Fitting a nanobody to a phage tail protein

A protein surface that mixes oily and charged side chains poses a double problem. A binder gains by burying the oily ones, but every charge it covers loses water and needs a new partner. The target here, a phage tail protein from Escherichia coli, has such a surface, and the binder is a 123-residue nanobody. None of these binders has been made or tested, so every structure and outcome is computed rather than measured.

Target (possibly one domain of the protein): MRVFTCDFKVEANERDSFEKFLARHEGYKSFFWRPPGINRKIRVVCRTWSATEHITYTDFSCQFDEVVI

Starting nanobody: QVQLQESGGGLVQAGGSLRVSCAASGRLSSRNITAWFRQAPGKEREFLAAMNDDGDTKYGDSVRGRFTISRDYAKNSVDLQLDGLRPEDTAVYYCAAGFLSDLDEETDQYVYWGQGTQVTVSS

The predicted pose of the binder on its target:
């Protein structure tokens, strides 16, 4: 599977750090990720993401594209 | 904001052992990775070990077989057991944590860093 749409609930104490992690990859730098229900890590890039603010948490909706090193 | 705190450093004779521990002051998100690095004066930070939420581990080549990363569920910490210590292991030992990444040696994959704990190995 080549493209994943993922939602992450990120509590307030980690919101800024999570956004910084995504942003410093600039949409082209890859990182390892283990998809839910898949028993192995894959390398992905997060080309786009969006955030919806709630009172105590932020929903990050991310698109991860699988890449080959 | 999450703060990491290392403990367990100190002075030990060559051939001795120490256990360093890493605890977070707040709740880390699920699907994180915790790693240990060290830095001696005038040198770059060196990757030592990493552990993911599933308990998978990775070790740096220079410490393989001597250091062991583990999770201490009673302390809710990620520990590094340092065995067979040598004077060249003298350094500040840093704990680091990151989101989503898995078993990575690169410092730029880690978002949270502790202040470090000094390990000094005398001859």
């Amino acid at each position: 599977m080549r493209v994943f749409t993922c939602d992450f609930k990120v509590e307030a104490n980690e919101r800024d750090s999570f956004e910084k992690f995504l942003a410093r990859h600039e949409g082209y730098k890859s990182f390892f990720w283990r998809p839910p229900g898949i028993n192995r890590k894959i390398r992905v890039v997060c080309r786009t993401w969006s955030a919806t603010e709630h009172i105590t948490y932020t929903d990050f909706s991310c698109q991860f594209d699988e890449v080959v090193i | 904001q999450v703060q990491l705190q290392e403990s367990g450093g100190g002075l030990v004779q060559a051939g001795g052992s120490l256990r360093v521990s890493c605890a977070a002051s707040g709740r880390l998100s699920s699907r994180n990775i915790t790693a240990w690095f060290r830095q001696a004066p005038g040198k770059e930070r060196e990757f030592l070990a990493a552990m993911n939420d599933d308990g998978d581990t990775k070790y740096g080549d220079s410490v393989r077989g001597r250091f062991t990363i583990s999770r201490d569920y009673a302390k809710n910490s990620v520990d590094l057991q340092l065995d067979g210590l040598r004077p060249e292991d003298t350094a500040v030992y840093y704990c680091a944590a990151g989101f989503l990444s898995d078993l990575d040696e690169e410092t730029d994959q880690y978002v949270y860093w502790g202040q470090g704990t000094q390990v000094t190995v005398s001859s």

Numbering is sequential along each chain, with no antibody scheme. All mutations are in the nanobody's binding loops, CDR1, CDR2 and CDR3. Each step is made on, and compared with, the working design, the best so far. At first this is the starting nanobody, which has no reliable pose on the target.

Q: Step 1 is D56G in CDR2 with S101G+D102E in CDR3, none of which has a known contact. Should it be avoided?

A: Yes, predicted binding drops. The variant also lacks a reliable pose, so contacts cannot say why. The starting nanobody stays.

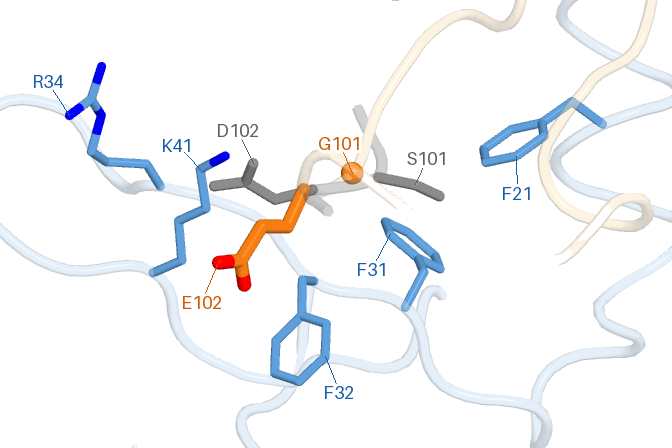
S101G+D102E near target F21, F31, F32, R34 and K41, with old side chains gray, new ones orange and target residues blue. Only one of the repeated predictions is pictured each time, with dashes for its possible hydrogen bonds; the description keeps to bonds found in a majority of the models.

Q: Step 2 is R31P in CDR1 with L103K+D108Y in CDR3, again without known partners. Does it retain less affinity than the working design?

A: Yes, it is predicted to retain less. Proline restricts a backbone, but with no trustworthy pose that is only a possible cause.

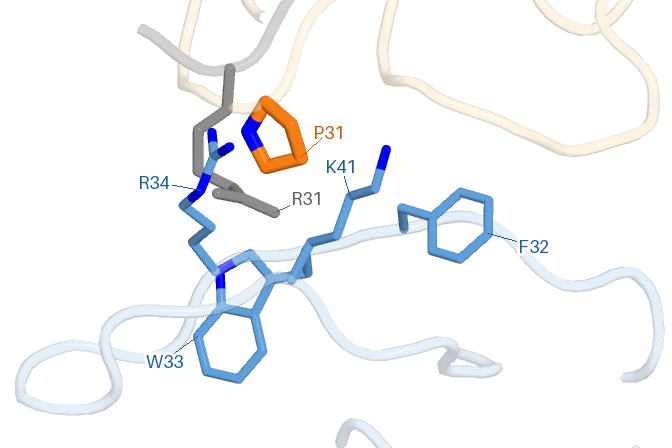
R31P, with the old binder laid onto the new pose, near target F32, W33, R34 and K41.

Q: Step 3, L28I+Y110F+Y112H, makes fairly conservative changes at unplaced CDR1 and CDR3 residues. What verdict describes the binding consequence?

A: Decline, as modelled. The binder still finds no settled position, and the loss goes unexplained.

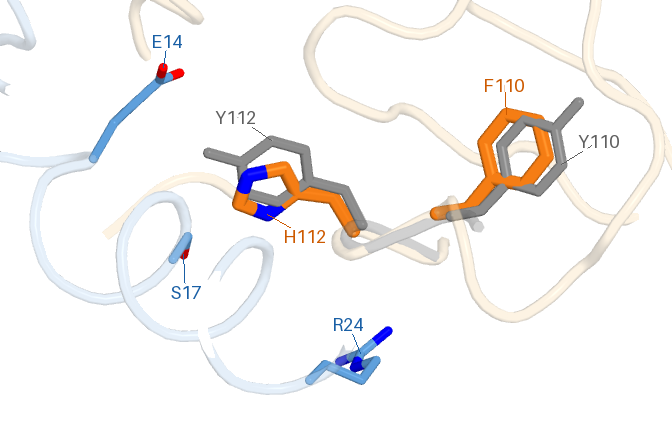
Y110F+Y112H near target E14, S17 and R24.

Q: Step 4, F99Y+S101M+D108W, enlarges three CDR3 side chains with no established contacts. Is it a stronger binder, a weaker binder or unchanged?

A: A weaker binder, by prediction. Extra bulk at these positions yields no dependable pose.

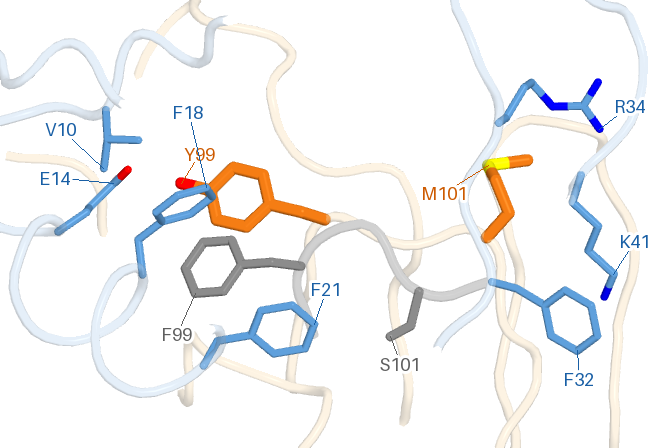
F99Y+S101M near target V10, E14, F18, F21, F32, R34 and K41.

Q: Step 5 is S29R in CDR1 with F99I+S101Y in CDR3, whose partners are likewise unknown. Should it be avoided?

A: Yes, computed binding falls, and the pose remains uncertain. Like step 4, it replaces F99 and enlarges residue 101, so those effects cannot be separated.

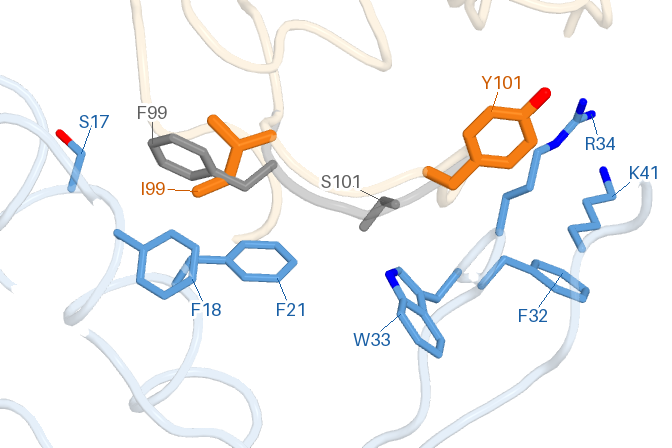
F99I+S101Y near target S17, F18, F21, F32, W33, R34 and K41.

Q: Step 6, L100F+L103T+V111E, replaces three aliphatic CDR3 residues that have no defined contacts. Does it retain less affinity than the working design?

A: No, it is predicted to hold more, and a credible pose appears. F100 nestles among target F8, F18, F21, F31, W33 and F64. E111 lies against target S17, K20 and F21 and forms salt bridges with K20 and R24, while T103 grazes target K41. A ring in an aromatic pocket and an acid beside basic residues both make chemical sense, though neither is tested alone. This becomes the working design.

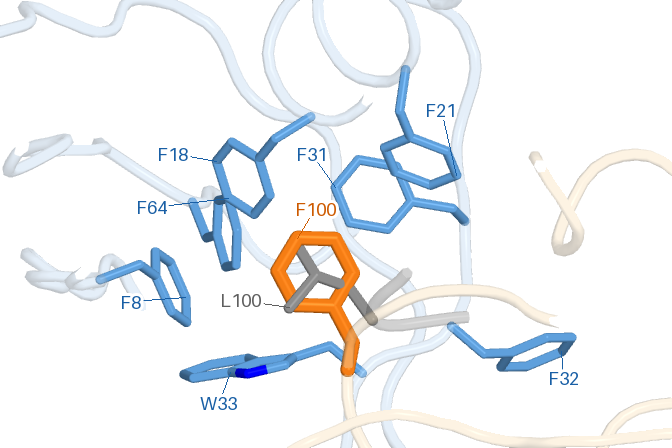
L100F with target F8, F18, F21, F31, F32, W33 and F64.

Q: Step 7 is K58E+D104S+D108Q. K58 in CDR2 has no steady partner. In CDR3, D104 rests on target F32, and the backbone of D108 hydrogen-bonds to target R24. What happens to binding?

A: Improvement is predicted, and all three mutations are kept. E58 forms a salt bridge with target K41, where lysine offered a like charge. S104 brushes target F32 and K41, the backbone of Q108 bonds to both target R24 and H25, and Q109 now packs against target F32. Better charge matching is a plausible contributor.

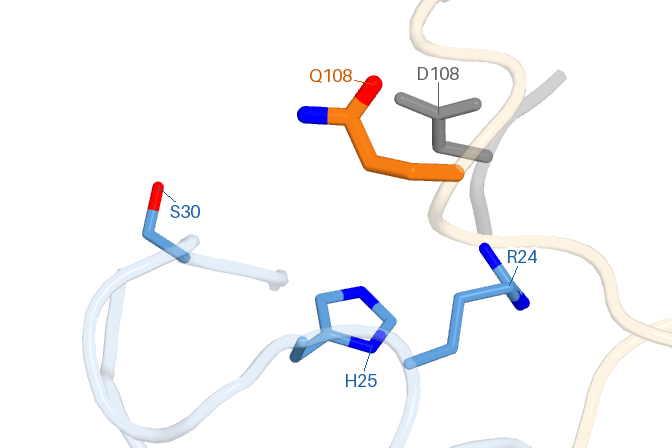
D108Q with target R24, H25 and S30.

Q: Step 8 is D54G+D56Y+S101G. In CDR2, D54 skims target R34 and D56 forms a salt bridge with it, while S101 in CDR3 has no lasting contact. Stronger binder, weaker binder or no change?

A: Stronger binder, as computed, and it becomes the working design. Y56 packs on target R34, G54 has no steady contact, and G101 lightly meets target F32 and W33. D102 gains packing and a backbone-to-backbone hydrogen bond with target F32, and binder R31 bonds to the backbone of target K9. Backbone bonds from R27 and S29 to target N13 and E14 are lost, as is the packing of F99 on target F21.

Glycine may let CDR3 lie closer to the target strand. S101G was also in step 1, however, so any benefit probably depends on its surroundings.

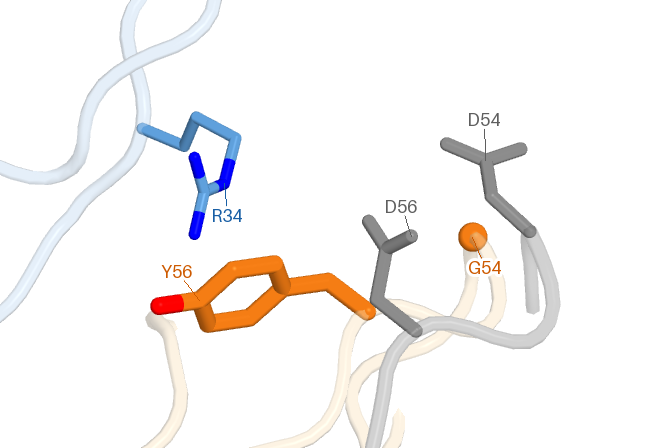
D54G+D56Y with target R34.

Q: Step 9 is L28R+Q109V+Y110D. L28 grazes target E14, and Y110 grazes target R24. Q109 packs on target F31 and hydrogen-bonds to the backbone of F32. Should this step be avoided?

A: Yes, predicted binding drops sharply and the pose becomes unreliable. Valine cannot make glutamine's side-chain hydrogen bond, which may matter, but two new charges arrive with it.

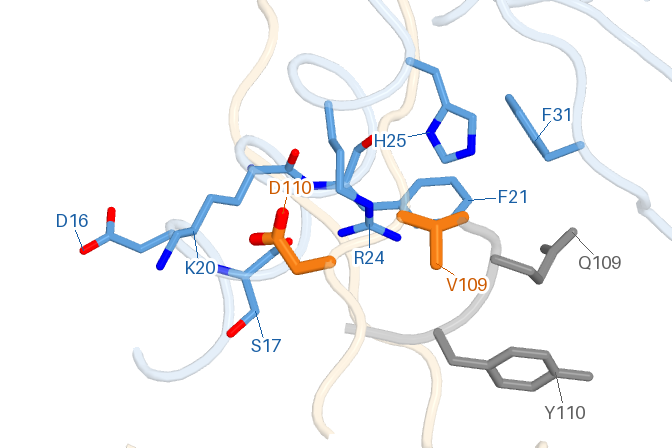
Q109V+Y110D, laid onto the earlier design's pose, near target D16, S17, K20, F21, R24, H25 and F31.

Q: Step 10, L28Q+S29G+S30H, changes three CDR1 residues that each only skim target E14. Does it retain less affinity than the working design?

A: Yes, it retains less in the model. The new residues skim E14 just as before, but binder R31 loses its bond to target K9, and F99 and Q109 stop packing on target S17 and F31, respectively. These residues may matter by positioning their neighbours.

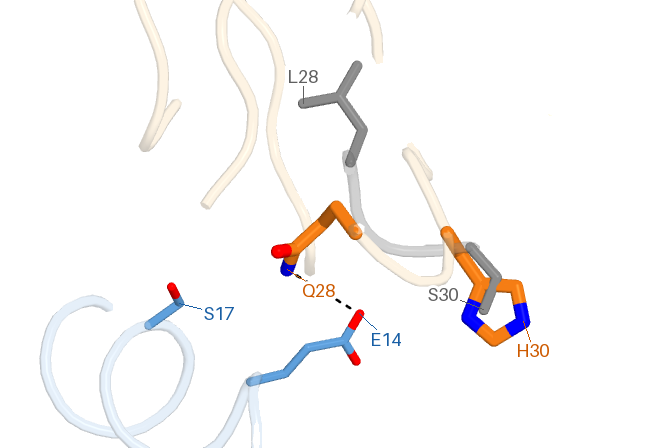
L28Q+S30H with target E14 and S17.

Q: Step 11 is L28N+G101E+E111D. L28 lightly touches target E14, G101 lightly touches target F32 and W33, and E111 pairs with target R24. What verdict describes the effect on binding?

A: Decline, and the predicted loss is large. Yet N28 hydrogen-bonds to target E14, D111 keeps the salt bridge, and E101 also pairs with R24 while packing on target F21 and F31. F100 and Q109 gain contacts too, but binder R31 lets go of target K9, and F99 leaves target E14 and S17. Pressing a carboxylate against aromatic rings may cost more than the new bonds repay.

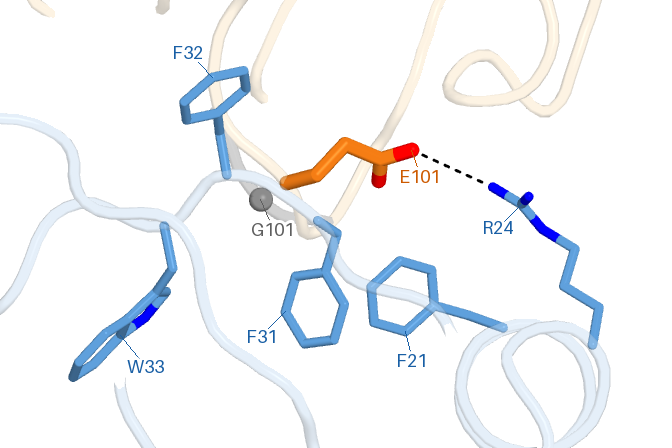
G101E with target F21, R24, F31, F32 and W33.

Q: Step 12 is L28F+S29Q+F100S. L28 and S29 brush target E14, and F100 fills the target's aromatic pocket. Stronger binder, weaker binder or no change?

A: A much weaker binder, by prediction. S100 reaches only target F18 and F21, leaving F8, F31, W33 and F64. Q29 hydrogen-bonds to target E14, F28 has no steady partner, and binder R31 again loses target K9. The emptied pocket is the likeliest cause, in keeping with step 6, although the CDR1 mutations may contribute.

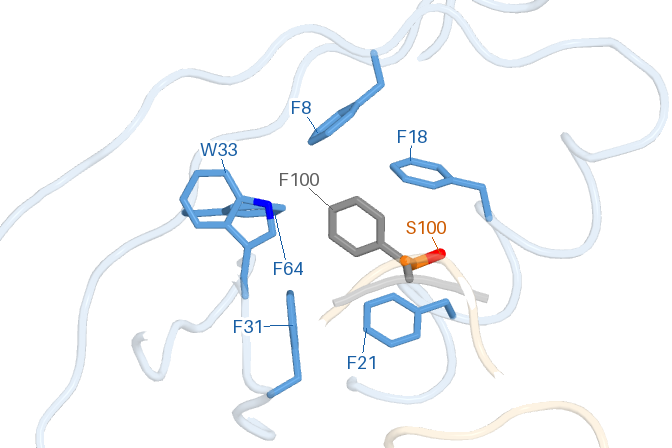
F100S with target F8, F18, F21, F31, W33 and F64.

Q: Step 13 is D102E+S104P+Q108D. D102 packs on target F32, W33, R34 and K41, with a backbone bond to F32 and a salt bridge to R34. S104 rests on F32, and Q108 hydrogen-bonds to target R24 and the backbone of target S30. Should this step be avoided?

A: Yes, modelled binding drops steeply and no reliable pose survives. A longer acid and a rigid proline could distort this closely fitted stretch of CDR3. D108 was compatible with a pose in step 6, so it is a less obvious suspect.

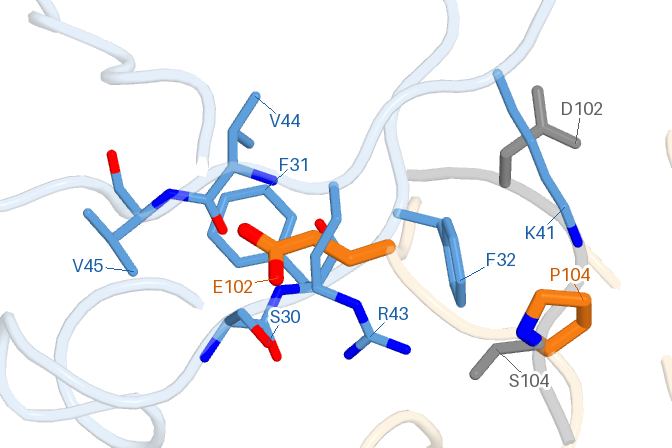
D102E+S104P, laid onto the earlier design's pose, near target S30, F31, F32, K41, R43, V44 and V45.

Q: Step 14 is E58K+Y110R+Y112M. E58 pairs with target K41, Y110 grazes target R24, and Y112 hydrogen-bonds to target S17. Does it retain less affinity than the working design?

A: Yes, far less is predicted, and the pose is no longer dependable. Two positive charges arrive near basic target residues, so repulsion is a reasonable inference. The step 6 design held a pose with K58, so that reversal may not be the whole explanation.

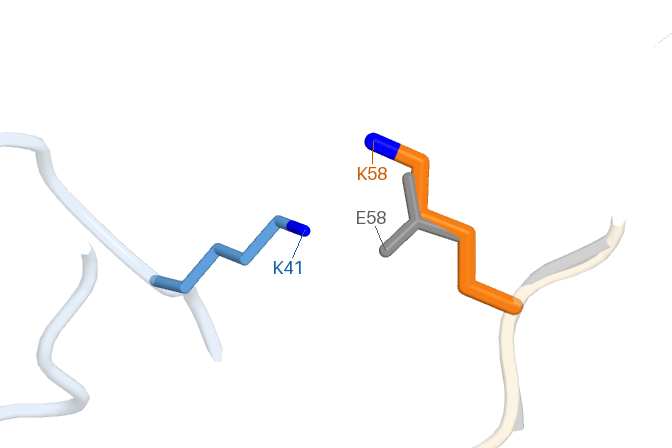
E58K, laid onto the earlier design's pose, near target K41.

Q: Step 15 is S104I+E106Y+Q108H. S104 lies on target F32, E106 forms a salt bridge with target R43, and Q108 bonds to target R24 and S30. What is the binding consequence?

A: Decline, computed to be severe, with no trustworthy pose. Tyrosine cannot replace the salt bridge, and the bulkier side chains may crowd the loop, but their shares of the loss are unknown.

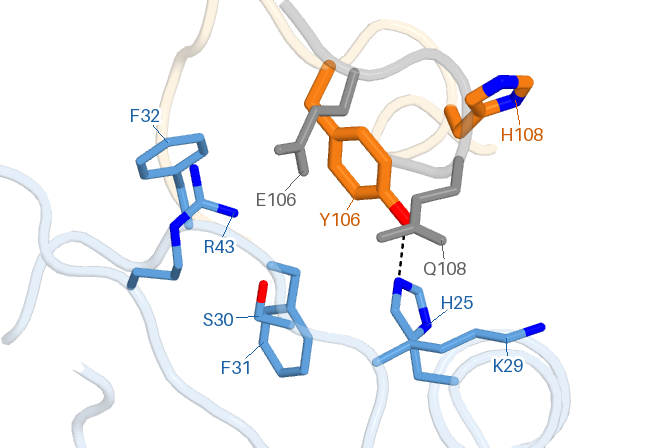
E106Y+Q108H near target H25, K29, S30, F31, F32 and R43.

Q: Step 16 is N32Y+D53G+G98T, one mutation in each loop, all at residues without a steady target contact. Stronger binder, weaker binder or no change?

A: A much stronger binder, by prediction, and the new working design. T98 hydrogen-bonds to target R24, Y32 brushes target E14 and S17, and G53 has no steady partner. Target E14 gains a hydrogen bond from S29 and a salt bridge from binder R31. Q109 moves its hydrogen bond from the backbone of target F32 to that of S30, while E111 releases target R24 and Y112 loses its bond to target S17. The new residues touch little, so better seating of the loops may explain the size of the gain.

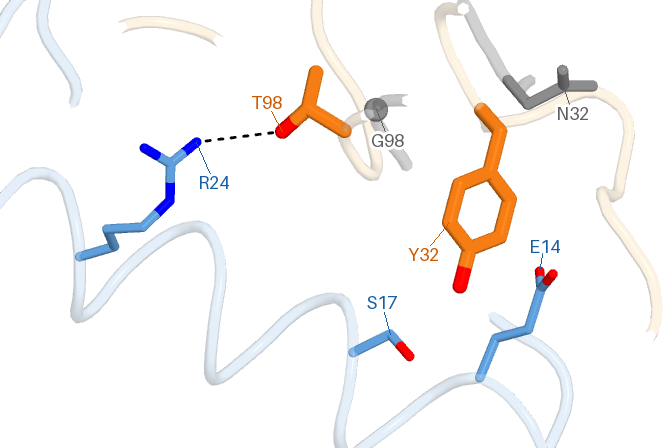
N32Y+G98T with target E14, S17 and R24.

Q: Step 17 is R31E+D102G+Y112D. Binder R31 bonds to the backbone of target K9 and pairs with E14. D102 holds target F32, W33, R34 and K41, and Y112 grazes target K20. Should this step be avoided?

A: Yes, predicted binding falls a long way. E31 has no steady contact, and G102 only skims target F32, W33 and R34. T98, T103 and S104 lose contacts as well. D112 bonds to target S17, and Q109 and E111 regain earlier bonds, but these apparently cannot offset the loss of two salt bridges and the packing around D102.

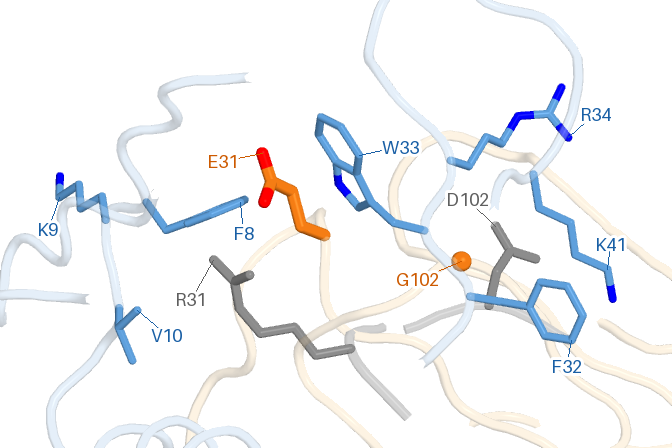
R31E+D102G with target F8, K9, V10, F32, W33, R34 and K41.

The best design overall is that of step 16, which also carries the mutations of steps 6, 7 and 8. Its modelled interface is reliable, and it is predicted to bind far better than the start.

Its sequence: QVQLQESGGGLVQAGGSLRVSCAASGRLSSRYITAWFRQAPGKEREFLAAMNGGGYTEYGDSVRGRFTISRDYAKNSVDLQLDGLRPEDTAVYYCAATFFGDTSEETQQYEYWGQGTQVTVSS

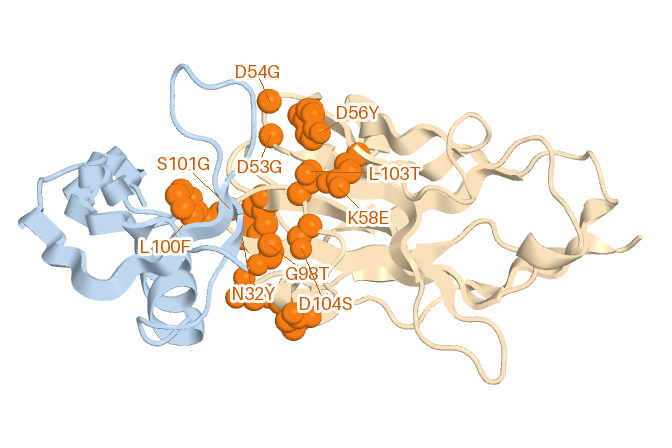
The whole final complex, with the target pale blue, the binder pale orange and side chains that differ from the start as orange spheres.

For this target, the predictions favor an aromatic anchor ringed by matched polar groups, mostly from CDR3. Binder position 100 suits a phenylalanine in the pocket formed by target F8, F18, F21, F31, W33 and F64, with F99 resting on the adjacent helix. Glycine at 101 and aspartate at 102 fit along target F32 to R34. The target's basic residues are met by acids, with E58 at K41, D102 at R34, E106 at R43 and E111 at K20, while its acidic E14 takes binder R31 and S29. T98, T103 and Q109 supply hydrogen bonds, and Y56 covers target R34.

The predictions disfavor shrinking residue 100, enlarging 101 or 104, replacing D102, reversing matched charges and reworking positions 28 to 30. Because every step combines mutations, these preferences are inferences, and a new salt bridge alone is no assurance of better predicted binding.